Side-chain replacements in a minibinder against a Dorea WYL domain protein

The starting design was a 63-residue minibinder that laid two helices and their connecting loop against a largely helical surface of a WYL domain-containing protein from Dorea. Every structure and every effect on binding described here came from computation, and none was measured.

The target sequence was: MSTPHKEKLIRVFQLFQTTDEKTPMNAVQVSQKLEEEYGMENVHRTSIYDDVRLLQSCGYPIKQAENSHKGWYMEKHLLEDWEIKLMLDSVQQARCVSVHDANEIRNKLLNLTSQRGRSRLISSSHF

The binder began as: SLYREISLKIANIIKKLAEGAAAEPSGLTKADLKKLVRMLSNVSYGQVDDESRRIIDAAKASV

Modelled complex:
Amino acid sequence: MSTPHKEKLIRVFQLFQTTDEKTPMNAVQVSQKLEEEYGMENVHRTSIYDDVRLLQSCGYPIKQAENSHKGWYMEKHLLEDWEIKLMLDSVQQARCVSVHDANEIRNKLLNLTSQRGRSRLISSSHF
Amino acid sequence: SLYREISLKIANIIKKLAEGAAAEPSGLTKADLKKLVRMLSNVSYGQVDDESRRIIDAAKASV
């Protein structure tokens, strides 16, 4: 079955949210992740190049890695790590929400940065 | 001052979340944003001056 074009673009965007300058992602890796995580089969590399170009044209700061074979990365995310840290600390101190709700929001906040940023924030926050 | 700088950063974070949540595939809903605003408002600023408090209050109203 063919994958809806709009869903693929959103998933490609989400994959690049996990990247940064030190952990870029090339078209092969994107295709593999689309299949593994979202079940999107037979995604051609040219389709991924087109998605990257479209995201760039929309103003997202997706840059090519210094070694072009490593692909691209998201240069800037919605929030800086310290901004996310402030929110994580506020959620940890909050008394107006259940532990379950706090954990849900914490996980969503950690998705606003790269995978490396997530790891740094978890280490520094001592959950 | 340090407190004013923190308050401006909080206000900017709230604006970024309000503007970006619909465009970002983060999974944050409008209800999540309201909870975050409430949580951020509960952070103690102690000796925060009136200008900083006004900036934070204005940002909260935008959500």

On the binder's first helix, K9 rested on target W82, I10 on L86, and I13 and L17 on L79 and M87, while K16 formed a salt bridge with target E83. In the loop, P25 lay against target F13 and Q14. The second helix set L36 on target I105 and L109, M39 among V91, A94, C96 and V97, and V43 on S90. Binder D32 and K35 paired with target K108 and D101. Each variant was compared with the baseline, meaning the best design up to that point.

The first variant, E24R/L36R, weakened the modelled interaction. Binder E24 had hydrogen-bonded to target Q17 and touched L78, and binder L36 had sat on two aliphatic side chains. The variant could not be placed reliably. A charge on that greasy patch was a plausible cause, although the two replacements were not tested separately.

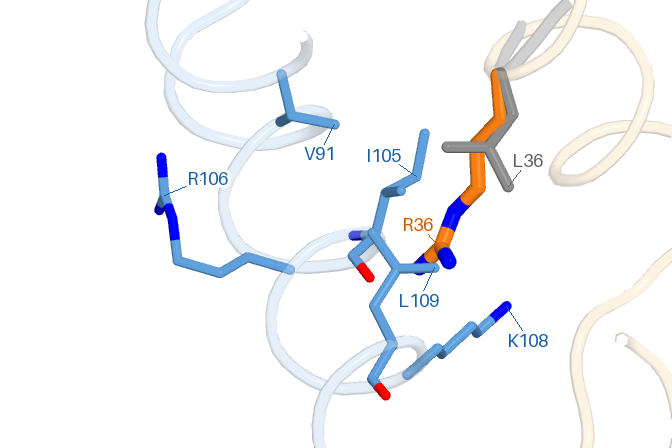
L36R is shown near target I105, K108 and L109, with the variant laid onto the earlier pose, the old side chain gray, the new one orange and target residues blue. Each close-up shows one of several predicted models, with close polar atoms joined by dashes; a bond that most other predictions lack is treated as absent in the text.

With K16A, the modelled interaction became weaker. The lysine had lain along target L79 and paired its charge with E83. Alanine is too short and uncharged to do the same, which probably mattered, though no dependable pose emerged to confirm it.

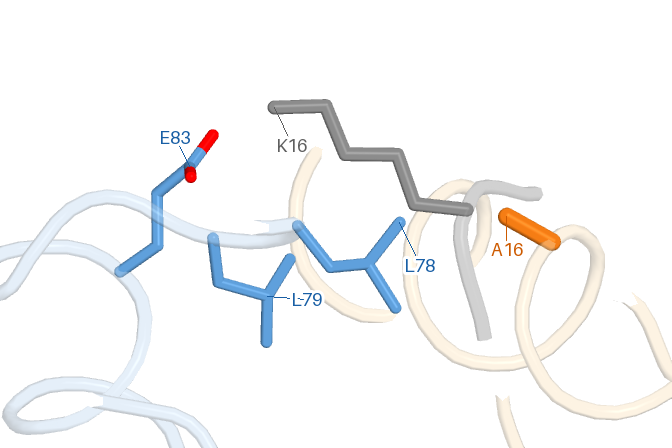
K16A is shown with target L78, L79 and E83.

L17F gave a weaker modelled interaction. Leucine had fitted against target L79 and M87, whereas with phenylalanine the binder's position was uncertain. Both are hydrophobic, so the trouble may have been the size and stiffness of the ring.

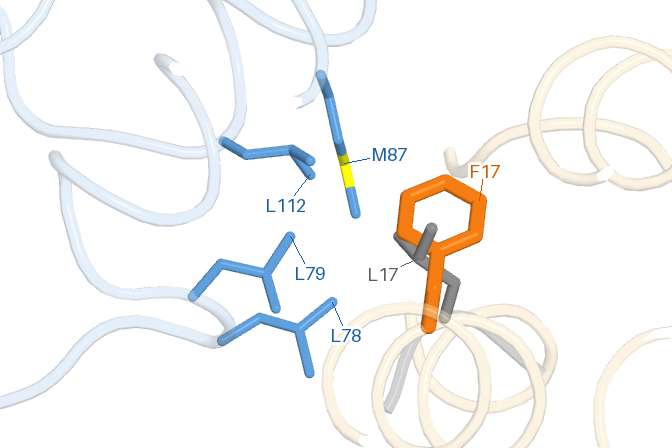
L17F appears beside target L78, L79, M87 and L112.

G27D left the modelled interaction about the same. The aspartate kept glycine's backbone hydrogen bond to target K108, leaned on that lysine and added a hydrogen bond to N111. Meanwhile binder E24 and S26 lost their hold on target L78 and L112, perhaps cancelling the gain. The replacement was not kept.

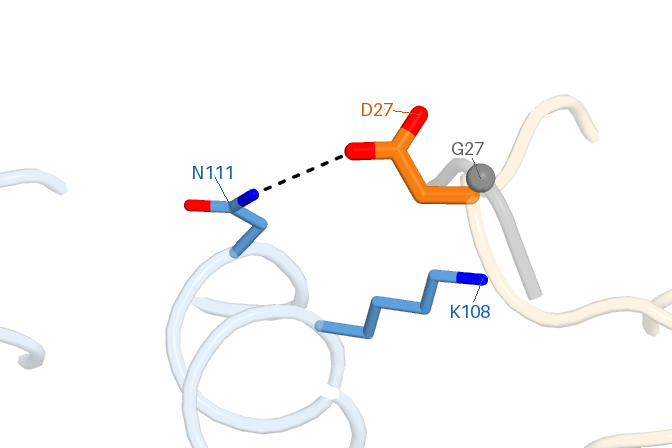
G27D is drawn with target K108 and N111.

R38L made little difference to the modelled interaction. Arginine had only grazed target C96 and V97, and leucine settled against C96. That closer contact apparently offered little, and the starting design remained the baseline.

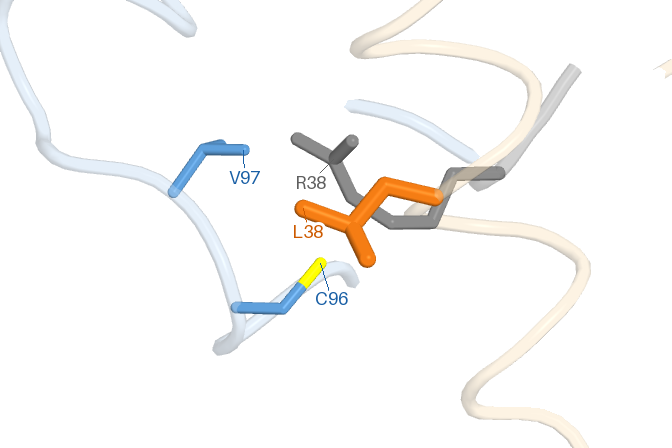
R38L is shown near target C96 and V97.

After I13F, the modelled interaction was weaker. Isoleucine had nestled among target L79, E83 and M87, and the variant had no trustworthy placement. This suggested a space that suited a branched aliphatic side chain better than an aromatic ring.

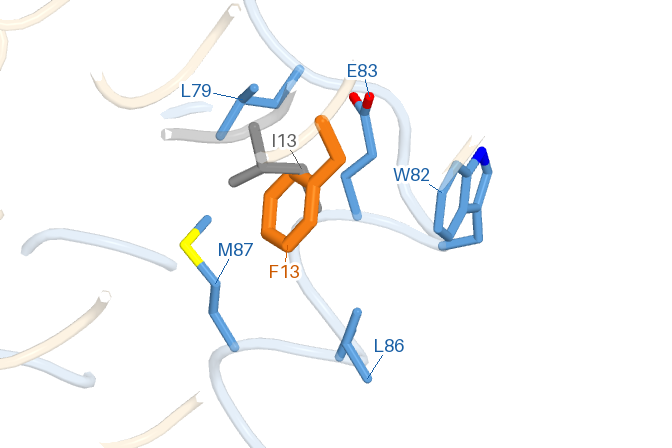
I13F appears among target L79, W82, E83, L86 and M87.

V43I made the modelled interaction much stronger. Valine had rested on target S90 alone, while isoleucine, one carbon larger, also reached Q93 and A94 and probably filled spare room. Elsewhere, binder E24 moved from target L78 to Y60, binder K35 gained a salt bridge to E104, and binder M39 met D101. Binder S26 lost its contact with target L112, and G27 its hydrogen bond to K108. This variant became the baseline.

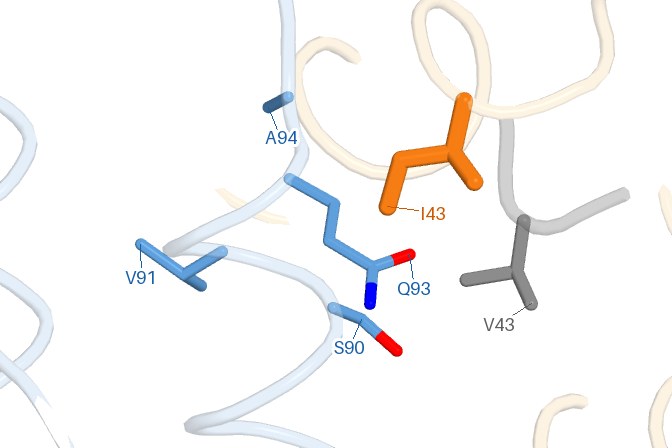
V43I is drawn with target S90, V91, Q93 and A94.

Y45L weakened the modelled interaction. Neither side chain made lasting contact with the target. Binder A23 gained a backbone hydrogen bond to target Y60, while binder E24 and M39 lost their packing on Y60 and D101. These indirect changes did not clearly explain the result.

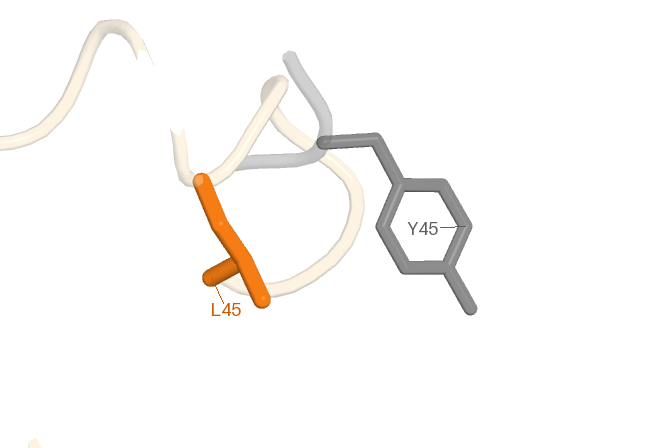
Y45L is shown with the old binder laid onto the new pose and no target residue near enough to draw.

The pair I13K/M39H left the modelled interaction much weaker. Binder I13 had occupied its site by target L79 and M87, and binder M39 had touched V91, A94, V97, D101 and I105. No reliable pose was found. Both sites were mostly hydrophobic and probably ill suited to polar side chains, but the blame could not be divided.

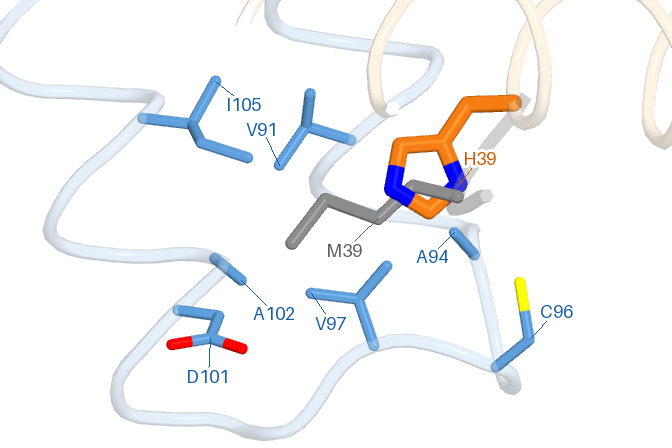
M39H appears among target V91, A94, V97, D101 and I105.

With L17I, the modelled interaction grew stronger. In the baseline, leucine had packed only against target L79, and isoleucine reached L112 as well. The binder shifted, bringing its L36 onto target M87 and its R38 onto C96, and restoring the hydrogen bond from its G27 to K108. Binder L28, D32 and K35 gave up contacts with target L112, K108 and E104, respectively. Since leucine and isoleucine are the same size, shape seemed responsible. L17I joined V43I in the baseline.

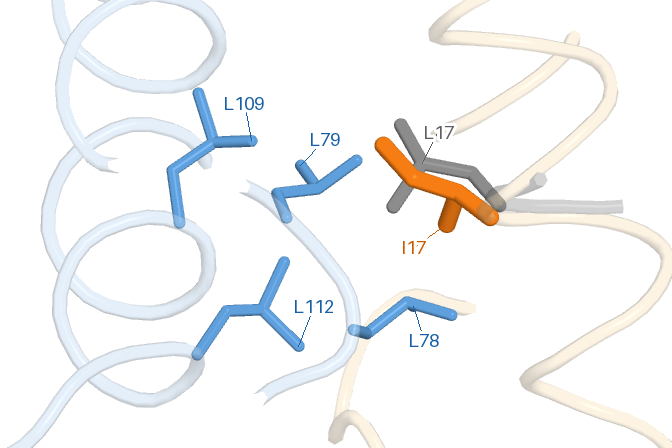
L17I is shown with target L78, L79, L109 and L112.

E24V/K35R produced a far weaker modelled interaction. Binder E24 by then had no stable contact, and valine found target L78 and L112. Arginine at binder position 35 stayed on target I105 but lost the lysine's salt bridge to D101, and binder R38 and N42 came away from target C96. Those losses may have outweighed the new packing, though neither replacement was tried alone.

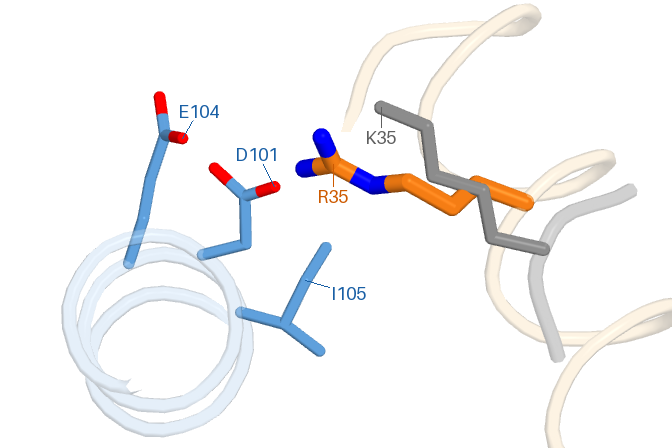
K35R is drawn beside target D101, E104 and I105.

The modelled interaction weakened with G20A. Glycine had made no consistent contact, whereas alanine touched target L78, and binder D32 no longer sat close to the like charge of target E104. Both changes looked helpful, so the contacts did not account for the outcome.

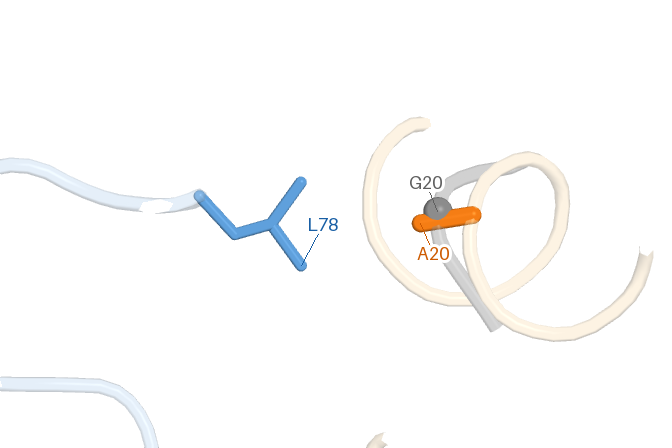
G20A appears next to target L78.

I13E/I14A weakened the modelled interaction greatly. Binder I13 had lain against target L79, E83 and M87, and binder I14 had just brushed M87. The variant's pose was unresolved. Glutamate would have brought a negative charge close to target E83, a likely penalty, and trimming the neighbouring isoleucine may have added to it.

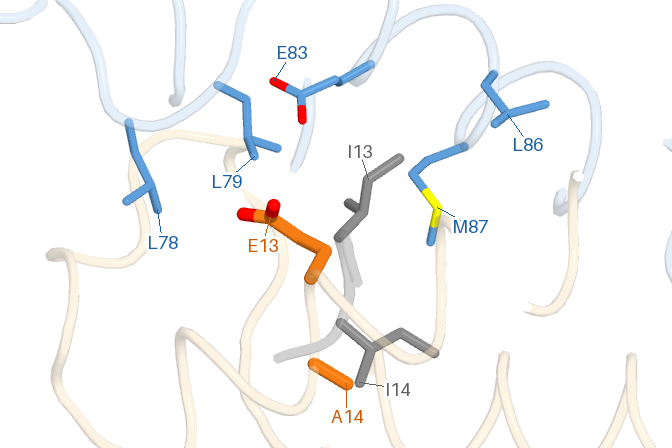
I13E/I14A is shown with target L78, L79, E83, L86 and M87, with the variant laid onto the earlier pose.

For I13A/A23M, the modelled interaction was much weaker. Binder A23 had held no regular contact, while I13 had been well packed, and the variant could not be positioned with confidence. Emptying the isoleucine's site seemed the likelier cause, though the methionine could not be ruled out.

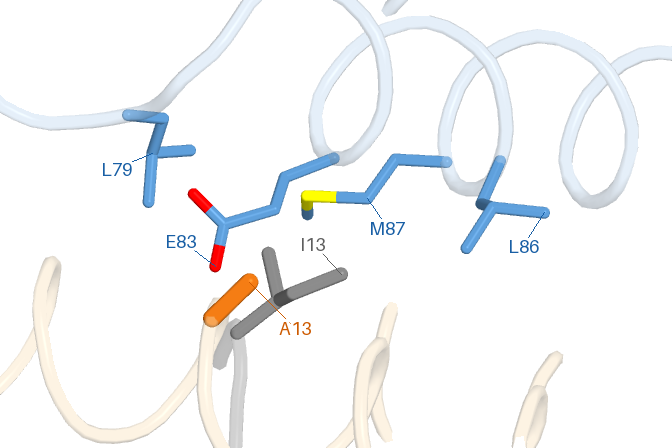
I13A is drawn among target L79, E83, L86 and M87.

I6V/I10K strengthened the modelled interaction. Binder position 6 only skimmed target L86 before and after. At position 10, lysine kept isoleucine's contacts with target L86 and M87 and also reached S90, forming a hydrogen bond. Lysine can pack with its hydrocarbon stem while its tip finds a polar partner, which may have suited this site. The pose shifted, adding contacts from binder I13, I14 and L28 to target L86, M87 and N111, respectively. Binder G27 lost its hydrogen bond, and binder D32 drew away from target E104 and I105. Both replacements were carried forward, with their separate effects unknown.

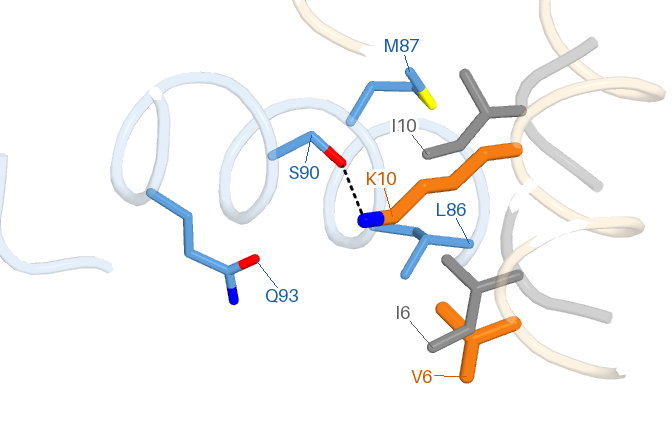
I6V/I10K appears with target L86, M87, S90 and Q93.

L28E made the modelled interaction stronger and was kept. Leucine had packed against target K108, N111 and L112, whereas glutamate scarcely reached target R11. Binder K16 gained packing on target E83 and binder I17 regained L112, while binder D32 lost packing on K108. Attraction to the arginine or better seating of the first helix might have helped, but so faint a contact gave no firm explanation.

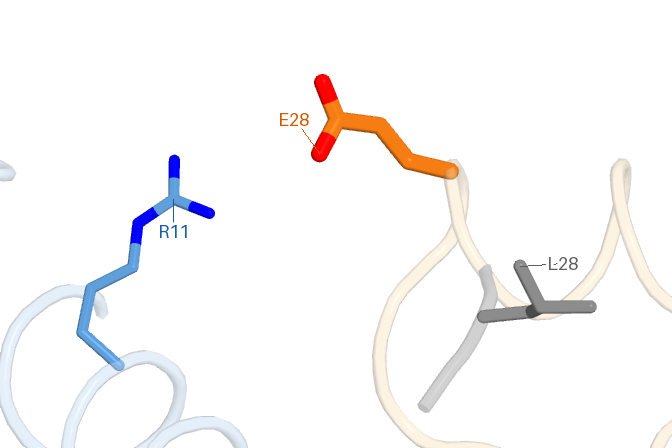
L28E is shown with target R11, with the old binder laid onto the new pose.

The best design therefore carried I6V/I10K/L17I/L28E/V43I. Its modelled interaction was much stronger than that of the starting design, and its interface was predicted with confidence.

Its sequence was: SLYREVSLKKANIIKKIAEGAAAEPSGETKADLKKLVRMLSNISYGQVDDESRRIIDAAKASV

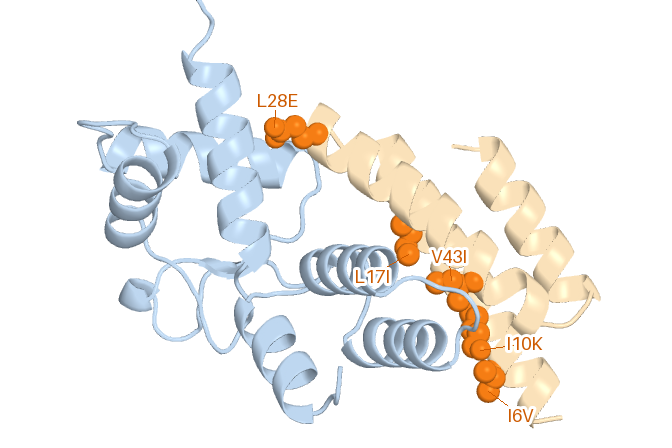
The whole final complex is shown with the target pale blue, the binder pale orange and the side chains that differ from the start as orange spheres.

Taken together, the predictions favored closely fitted aliphatic side chains on both binder helices. On the first, I13 covered target L79, E83, L86 and M87, supported by I14 on M87 and I17 on L79 and L112. On the second, L36, M39 and L40 gathered around target I105. Isoleucine at binder position 43, the single replacement with a large predicted gain, finished against target V91, A94 and V97.

Around that core, the predictions favored polar side chains with suitable partners. Binder K16, D32 and K35 ended in salt bridges with target E83, K108 and E104, and binder Q47 hydrogen-bonded to target S90. Lysine fitted at binder position 10, where it retained its packing but not its hydrogen bond, and glutamate was preferred to leucine at 28.

The predictions argued against phenylalanine at binder positions 13 and 17, alanine at 16 and 20, and leucine at 45. On the less direct evidence of paired replacements, they also discouraged charging or shrinking I13, putting polar side chains at 36 or 39, and exchanging K35 for arginine. Added contacts alone did not ensure a stronger modelled interaction, and this target appeared to respond most to the shape of the side chains in the core.